# Sequence changes in a nanobody designed against an NAD-dependent protein deacetylase

The target is an NAD-dependent protein deacetylase from Bacillota.

Target sequence, possibly a single domain: MENISEVKKIIKESNNIVFFGGAGVSTASGVPDFRSATGLYNRNNDSDYSPEYMLSHEFFTNHPDKFMDYVKENLMIEGIRPNDCHKALVKLENIGKLKAVITQNIDSLHQEAGSKNVIELHGNLRDYYCLDCGKKFDLDYVKSFNRAAKCDVCRGLVRPDIVLYGESLNSDNLSYAVKLISETDVLIVGGTSLVVYPAAGLIDFYRGNKLIVINMDPTPKDKSADFLLQGDISKIMKELVEGV

Starting nanobody, numbered sequentially rather than by an antibody scheme: DVQLVESGGGLVQAGGSLRLSCAASGFSFKNDSMYWGRQAPGKGREWVSGISPSGSITAYASSVKGRFTISRDNAKNTLYLQMNNLKPEDTALYYCVKLWMTASESDGGWKLFSYWGQGTQVTVSS

Predicted complex (target, then binder):
Amino acid sequence: MENISEVKKIIKESNNIVFFGGAGVSTASGVPDFRSATGLYNRNNDSDYSPEYMLSHEFFTNHPDKFMDYVKENLMIEGIRPNDCHKALVKLENIGKLKAVITQNIDSLHQEAGSKNVIELHGNLRDYYCLDCGKKFDLDYVKSFNRAAKCDVCRGLVRPDIVLYGESLNSDNLSYAVKLISETDVLIVGGTSLVVYPAAGLIDFYRGNKLIVINMDPTPKDKSADFLLQGDISKIMKELVEGV
Amino acid sequence: DVQLVESGGGLVQAGGSLRLSCAASGFSFKNDSMYWGRQAPGKGREWVSGISPSGSITAYASSVKGRFTISRDNAKNTLYLQMNNLKPEDTALYYCVKLWMTASESDGGWKLFSYWGQGTQVTVSS
């Protein structure tokens, strides 16, 4: 573990750190990874439709009630709590070392742990909006319906503020992610691989020499990082911030 | 069709200034982040600066921060780069760039796309 001692020193010495979090950050709290062999992607269920199609723009517009049933049953996971990775990132933010968390996860666990600057690339399940007029709604409003919610002004469909397959990333989120990555001294990529998007698409904006990858199942590309730590993101991040 | 047409390049003495413009068409300019990239002779492409749809978020490569200012005029569909205190190492072909990332059903979940204009040459003499 010679790299872990070096990474601890880097974190202690830097006040400009950005963390990019993949699905592995949330799977350490028990949230399924939709793309793994044990995730929702690979589950055989009673649906006539693939999980990929069920999370697409087309499916929402064609089958809004079934879409919302799927979201409520499979994405709105209750009883999960922040893990030691989320807590470590809050610690670093509170002492002025971590500038932001950029995450692909939609479970709000970073916010639940107390992180203040969180860029949610794929959106979240807290915010909703009317497809037709753009009026914003919260989760309590949506939960009051047995079917897909309707706007109380224009009667349009109300959808979650998540990025569905076939849709583009919010341009403000992309701009802010690029700014954070391009300007940071230390970039930590945790719970994903450098060959996996969105990390793969954003890493080229990092121009420093302190790229740290933390992944349970590293790929050969991950060895091109300045530092590679193999293992559980929750345990590794807890250790990295000891004594900070 | 997406079109990005750069202008405003030229020859300038070190320490001088230039303002680049990029006329954009074929997409909803006001809703997209925009970028400047450059390619110096014999080198690969590198990014220079980026700006959010509203202009409220700007980013700069460390080599140009404090000297270059990115801006946009959404009413005119135009992107700008004000370049001050130019150095010989700023000599490059400068490109207007549209970047976007889409969620894809294929492996990885996302794809990054870029469209680069023709470029405008900036030459800084010592």
């Amino acid at each position: 573990m010679e790299n872990i001692s070096e990474v601890k020193k880097i974190i202690k010495e830097s006040n400009n750190i950005v963390f990019f979090g993949g699905a592995g950050v949330s799977t350490a709290s028990g949230v399924p990874d939709f793309r793994s062999a044990t995730g929702l992607y690979n589950r055989n269920n009673d649906s006539d439709y693939s999980p990929e199609y069920m999370l697409s723009h087309e499916f929402f517009t064609n089958h809004p009630d079934k879409f919302m049933d799927y979201v409520k049953e499979n994405l709105m996971i209750e009883g999960i709590r922040p893990n030691d990775c989320h807590k470590a990132l809050v610690k670093l933010e509170n002492i002025g070392k971590l500038k932001a968390v950029i995450t692909q996860n939609i479970d709000s666990l970073h916010q639940e742990a107390g992180s203040k600057n969180v860029i949610e690339l794929h959106g979240n399940l807290r915010d909703y909006y009317c497809l037709d007029c753009g009026k914003k709604f919260d989760l309590d409003y949506v939960k009051s319906f047995n079917r897909a919610a309707k706007c109380d002004v224009c009667r349009g469909l109300v959808r979650p503020d998540i990025v569905l397959y076939g849709e583009s990333l919010n341009s403000d989120n992309l701009s802010y992610a690029v700014k954070l990555i391009s300007e940071t001294d230390v970039l930590i990529v945790g719970g994903t691989s450098l060959v996996v998007y969105p990390a793969a698409g954003l890493i080229d904006f990092y121009r420093g020499n302190k790229l740290i990858v933390i992944n349970m199942d590293p790929t050969p590309k991950d060895k091109s990082a300045d530092f590679l730590l193999q293992g559980d993101i929750s345990k590794i991040m807890k250790e990295l911030v000891e004594g900070v | 069709d997406v079109q990005l047409v750069e202008s405003g390049g030229g020859l300038v003495q070190a320490g001088g200034s230039l303002r680049l413009s990029c006329a954009a068409s074929g997409f909803s300019f006001k809703n997209d982040s925009m970028y400047w990239g450059r390619q110096a002779p014999g080198k690969g492409r590198e990014w220079v600066s980026g700006i959010s749809p509203s202009g409220s978020i700007t980013a700069y490569a460390s080599s140009v921060k404090g000297r270059f200012t990115i801006s946009r005029d959404n009413a005119k569909n135009t992107l700008y780069l004000q370049m001050n205190n130019l150095k010989p190492e700023d000599t490059a072909l400068y490109y207007c760039v549209k970047l976007w990332m889409t969620a894809s059903e294929s492996d990885g979940g996302w794809k990054l796309f870029s469209y680069w204009g023709q470029g405008t040459q900036v030459t800084v003499s010592s």

All structures and outcomes reported here are computed predictions, not measurements.

## p.Asp32Arg

The change p.Asp32Arg makes predicted binding weaker than that of the starting design. In the binder's CDR1 loop, Asp32 only grazes target Ser171, and arginine merely adds a marginal contact with target Ser168. Neighbouring binder Ser33 gains hydrogen bonds to target Ser175 and the Ser171 backbone, so the contacts do not explain the decline. The starting design remains the incumbent.

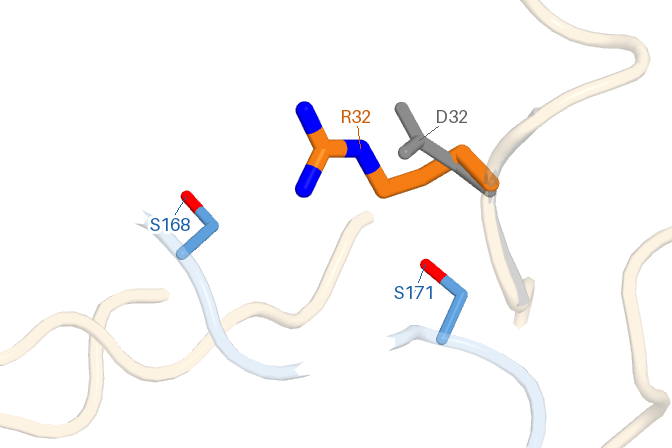
The change p.Asp32Arg near target Ser168 and Ser171, with the old side chain gray, the new one orange and target residues blue. Each close-up shows one of several predicted models, with close polar atoms joined by dashes; a bond that most other predictions lack is treated as absent in the text.

## p.Met101Phe + p.Ala103Arg

Versus the incumbent, p.Met101Phe + p.Ala103Arg is predicted to bind about equally well. Both CDR3 positions keep their backbone hydrogen bonds, 101 with target Leu169 and 103 with target Gly166 and Glu167. Phenylalanine retains methionine's packing against target Leu169, Pro198 and Leu202 and adds Leu174, Tyr197 and Gly201. Arginine extends alanine's contact with target Tyr165 to Leu164. The wider contact brings no net benefit, and neither change is kept.

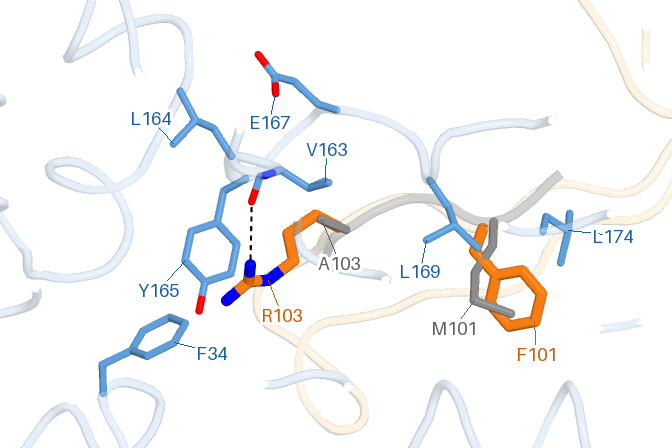
The changes p.Met101Phe + p.Ala103Arg among target residues including Leu164, Tyr165, Leu169 and Leu174.

## p.Tyr35Thr + p.Lys111Ala

When the binder is modified by p.Tyr35Thr + p.Lys111Ala, its predicted affinity falls sharply. Binder Tyr35 in CDR1 rests against target Val178, whereas the shorter threonine finds no stable partner. CDR3 position 111 only brushes target Tyr197 as either lysine or alanine. Lost aromatic packing is the likelier cause, although the changes are not tested separately. The incumbent stands.

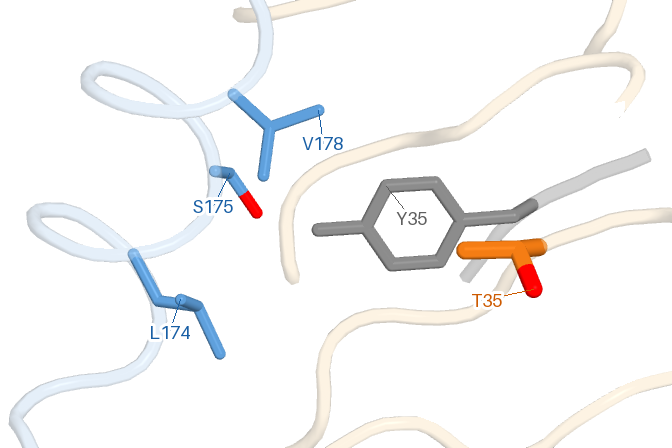
The change p.Tyr35Thr beside target Leu174, Ser175 and Val178.

## p.Asn31Asp + p.Ala103Leu

Predicted binding rises with p.Asn31Asp + p.Ala103Leu. CDR1 position 31 keeps its backbone hydrogen bond to target Ser171. In CDR3, Leu103 preserves the backbone pairing with target Gly166 and Glu167 and spreads its packing from Tyr165 to Val163 and Leu164. A branched nonpolar side chain plausibly suits this hydrophobic stretch of loop, though the new charge at binder position 31 may also contribute. This mutant becomes the incumbent.

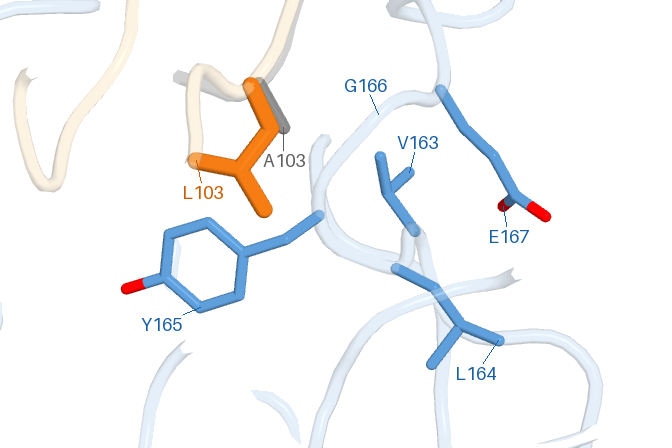
The change p.Ala103Leu along the target segment from Val163 to Glu167.

## p.Ser33Tyr + p.Ser52Lys

The mutant p.Ser33Tyr + p.Ser52Lys underperforms the incumbent by a wide predicted margin. Binder Ser33 in CDR1 lightly touches target Ser171, Leu174 and Ser175, while binder Ser52 in CDR2 skims target Asp172 and Ser175. The mutant cannot be placed reliably on the target, so its contacts are unknown. There may be too little room beside this helix for larger side chains. Both serines stay.

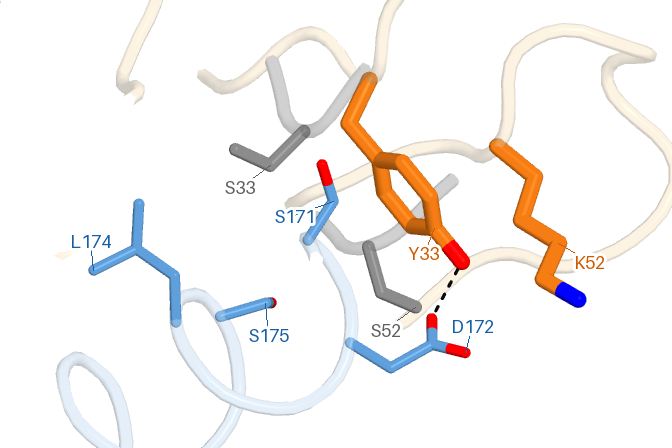
The changes p.Ser33Tyr + p.Ser52Lys with target Ser171, Asp172, Leu174 and Ser175.

## p.Ile57Glu + p.Gly109Val

With p.Ile57Glu + p.Gly109Val applied, binding is expected to be reduced. Ile57 in CDR2 lies against target Ser175, Tyr176 and Lys179, but glutamate keeps only faint contact with the latter two. A carboxylate is probably a poor substitute for this nonpolar packing.

In CDR3, Val109 loses glycine's slight contact with target Tyr165. Binder Leu103 also leaves target Val163, and binder Trp110 leaves target Pro198, suggesting that the loop shifts. Either change could be responsible, and both are dropped.

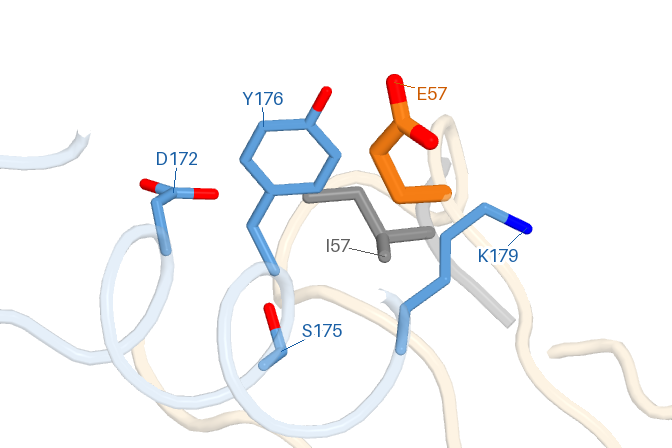
The change p.Ile57Glu facing target Asp172, Ser175, Tyr176 and Lys179.

## p.Ser28Asn + p.Glu105Pro

The pair p.Ser28Asn + p.Glu105Pro makes modelled binding weaker. CDR1 position 28 has no lasting target contact before or after. Glu105 in CDR3 packs against target Glu52, Tyr53 and Tyr165, and proline gives up Tyr53, although binder Thr102 gains contact with target Gly166. Proline's shorter reach or constrained backbone may account for the loss. The incumbent is unchanged.

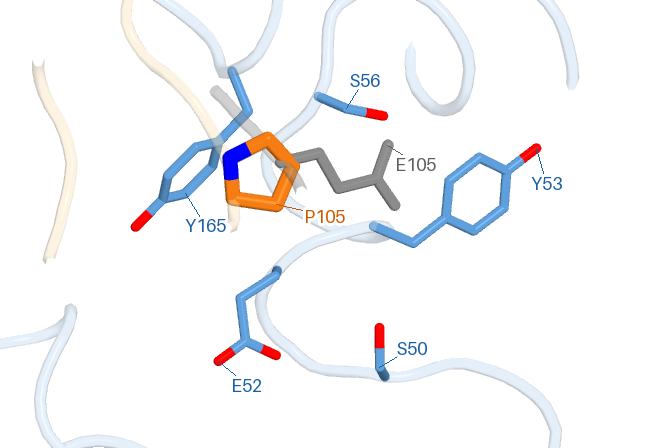
The change p.Glu105Pro near target residues including Glu52, Tyr53 and Tyr165.

## p.Ile51Val + p.Ser52Leu

Versus the incumbent, p.Ile51Val + p.Ser52Leu is predicted to bind far worse. Both original CDR2 residues make only glancing contacts, Ile51 with target Ser175 and Ser52 with target Asp172 and Ser175. No dependable bound arrangement emerges for the mutant. This again follows enlargement of binder Ser52, which suggests crowding, though each case includes another change. Neither change is retained.

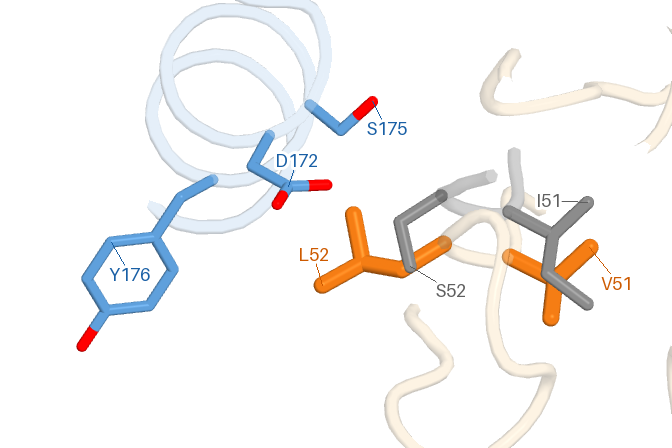
The changes p.Ile51Val + p.Ser52Leu beside target Asp172, Ser175 and Tyr176.

## p.Met101Arg + p.Glu105Ser

Once p.Met101Arg + p.Glu105Ser modifies CDR3, computed affinity falls steeply. Binder Met101 sits among target Leu169, Pro198, Gly201 and Leu202. Arginine keeps the backbone pairing with target Leu169 but packs instead against Ser168, Ser171 and Leu174, with hydrogen bonds to Ser171 and the Leu169 backbone. Its charge probably disfavors the nonpolar pocket.

Binder Ser105 also loses glutamate's contact with target Tyr53, and binder Tyr35 and Trp110 separate from target Val178 and Val163, respectively. New contacts at binder Ser33 and Leu112 do not compensate, and the incumbent holds.

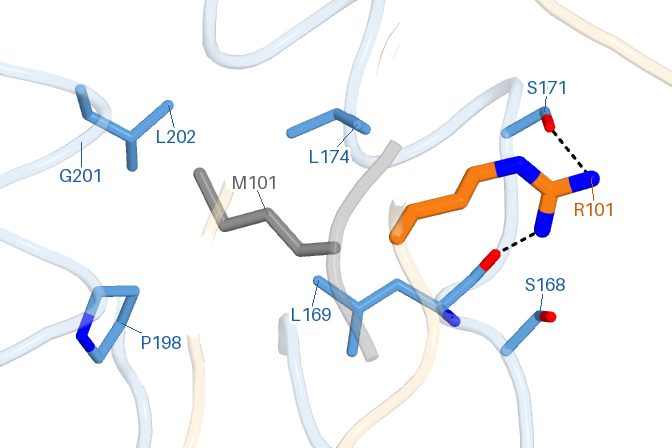
The change p.Met101Arg with target residues including Leu169, Ser171, Pro198 and Leu202.

## p.Gly108Pro

Modelled binding rises with p.Gly108Pro alone. In CDR3, Gly108 only grazes target Arg35 and Tyr165, whereas the proline ring packs against target Glu52. The gain comes even though binder Trp110 loses its packing with target Pro198. Proline may help through the new contact, by stiffening a flexible loop, or both. This mutant is the new incumbent.

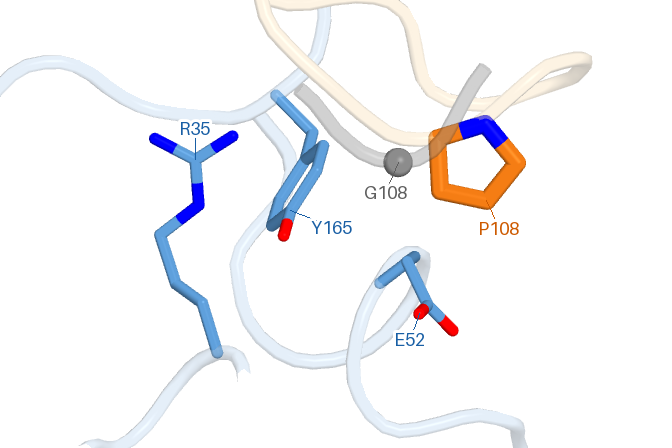
The change p.Gly108Pro near target Arg35, Glu52 and Tyr165.

## p.Leu99Met + p.Leu112Lys

In predicted binding, p.Leu99Met + p.Leu112Lys greatly underperforms the incumbent. CDR3 position 99 contacts target Phe205 with either side chain. Further along the loop, Leu112 packs against target Tyr197, but lysine makes no persistent contact. Binder Glu105 and Pro108 also lose their packing with target Tyr53 and Glu52, respectively, while binder Ser33 and Thr102 gain contacts. Replacing a nonpolar residue with a charged one may unsettle CDR3. Both leucines are kept.

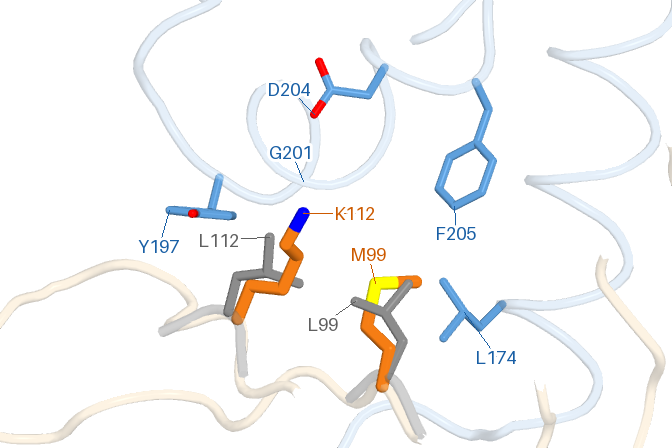
The changes p.Leu99Met + p.Leu112Lys with target residues including Tyr197, Asp204 and Phe205.

## p.Met101Phe + p.Leu112Lys

With p.Met101Phe + p.Leu112Lys applied, predicted binding is greatly reduced. Relative to methionine, binder Phe101 gains target Leu174 and Tyr197 but loses Pro198 and Leu202. Binder Lys112 this time keeps contact with target Tyr197 and forms a salt bridge to Asp204, yet binder Glu105 and Pro108 lose the same contacts as before. The lysine common to both mutants is the likeliest cause, even when it finds a charged partner. The incumbent remains.

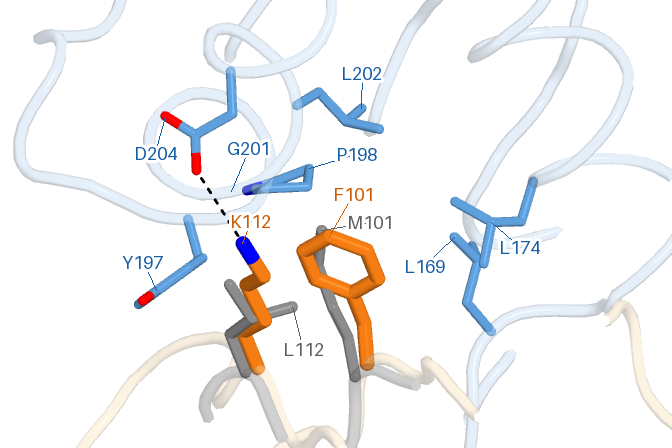
The changes p.Met101Phe + p.Leu112Lys among target residues including Leu169, Leu174, Tyr197 and Asp204.

## p.Asp32Tyr + p.Met101Phe

The pair p.Asp32Tyr + p.Met101Phe makes predicted binding stronger. Tyr32 in CDR1, like aspartate, hardly reaches target Ser171. Binder Phe101 keeps all of methionine's contacts and adds target Leu174 and Tyr197. In the binder framework, Trp47 trades target Ser182 for Asp204, and Tyr60 gains a backbone hydrogen bond to target Glu183.

Fuller occupation of the nonpolar pocket is a plausible explanation. However, the earlier Phe101 mutants bring no gain, so the benefit cannot be assigned to phenylalanine alone. Both changes enter the incumbent.

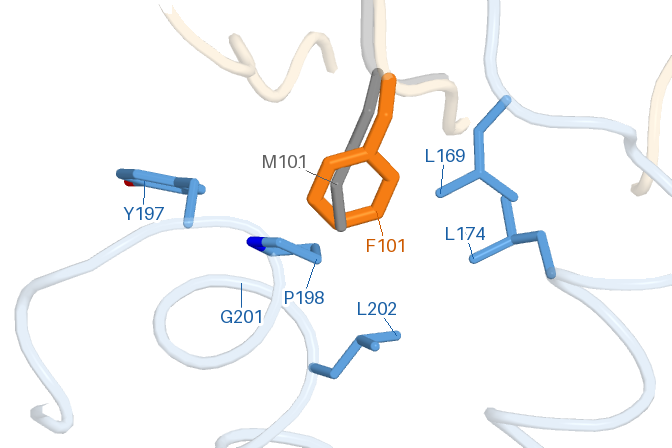
The change p.Met101Phe with target Leu169, Leu174, Tyr197, Pro198, Gly201 and Leu202.

## p.Ser52Thr + p.Phe101Asp

Versus the incumbent, p.Ser52Thr + p.Phe101Asp is expected to bind far worse. Its placement is too uncertain to assign contacts. Aspartate at binder position 101 would put a charge in the hydrophobic pocket that phenylalanine fills, and threonine adds a methyl group where binder Ser52 skims target Asp172 and Ser175. Either could be harmful, and neither is adopted.

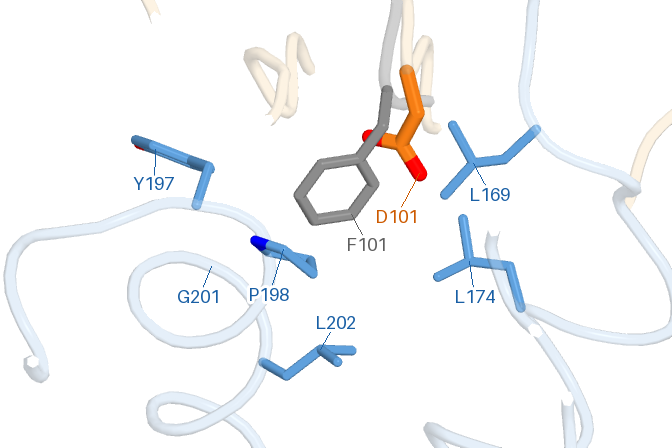
The change p.Phe101Asp with target residues including Leu169, Leu174, Tyr197 and Leu202.

## Final design and target preferences

The best design carries p.Asn31Asp + p.Asp32Tyr + p.Met101Phe + p.Ala103Leu + p.Gly108Pro. It is predicted to bind far better than the starting nanobody, and its interface is modelled with confidence.

Final sequence: DVQLVESGGGLVQAGGSLRLSCAASGFSFKDYSMYWGRQAPGKGREWVSGISPSGSITAYASSVKGRFTISRDNAKNTLYLQMNNLKPEDTALYYCVKLWFTLSESDPGWKLFSYWGQGTQVTVSS

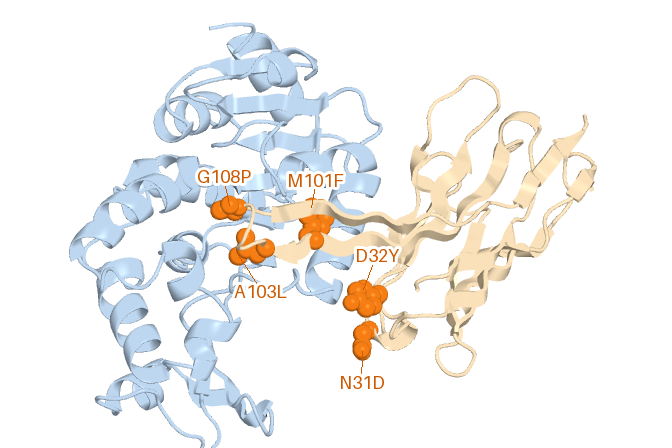
The whole final complex, with the target pale blue, the binder pale orange and side chains that differ from the start as orange spheres.

The predictions favor a CDR3 that pairs its backbone with target Gly166, Glu167 and Leu169 while covering the nonpolar surfaces nearby. This means a large hydrophobic residue at binder position 101, leucine at 103 and proline at 108, the only gain traced to a single change. Binder Glu105 reaches target Tyr53, and the hydrophobic binder residues Leu99, Trp110 and Leu112 between them cover target Val163, Tyr197 and Phe205.

Along the target helix from Ser171 to Glu183, the favored binder has an aromatic residue at 35, a nonpolar one at 57 and small serines at 33 and 52. Framework Glu46 and Lys65 form salt bridges with target Arg207 and Glu183, respectively, though their importance is untested.

Largely on the evidence of paired changes, the predictions disfavor charge at binder positions 57, 101 and 112, extra bulk at 52, shorter residues at 35 and 105, and arginine at 32. An added hydrogen bond or salt bridge does not rescue predicted binding in mutants that give up packing at these sites or elsewhere in CDR3.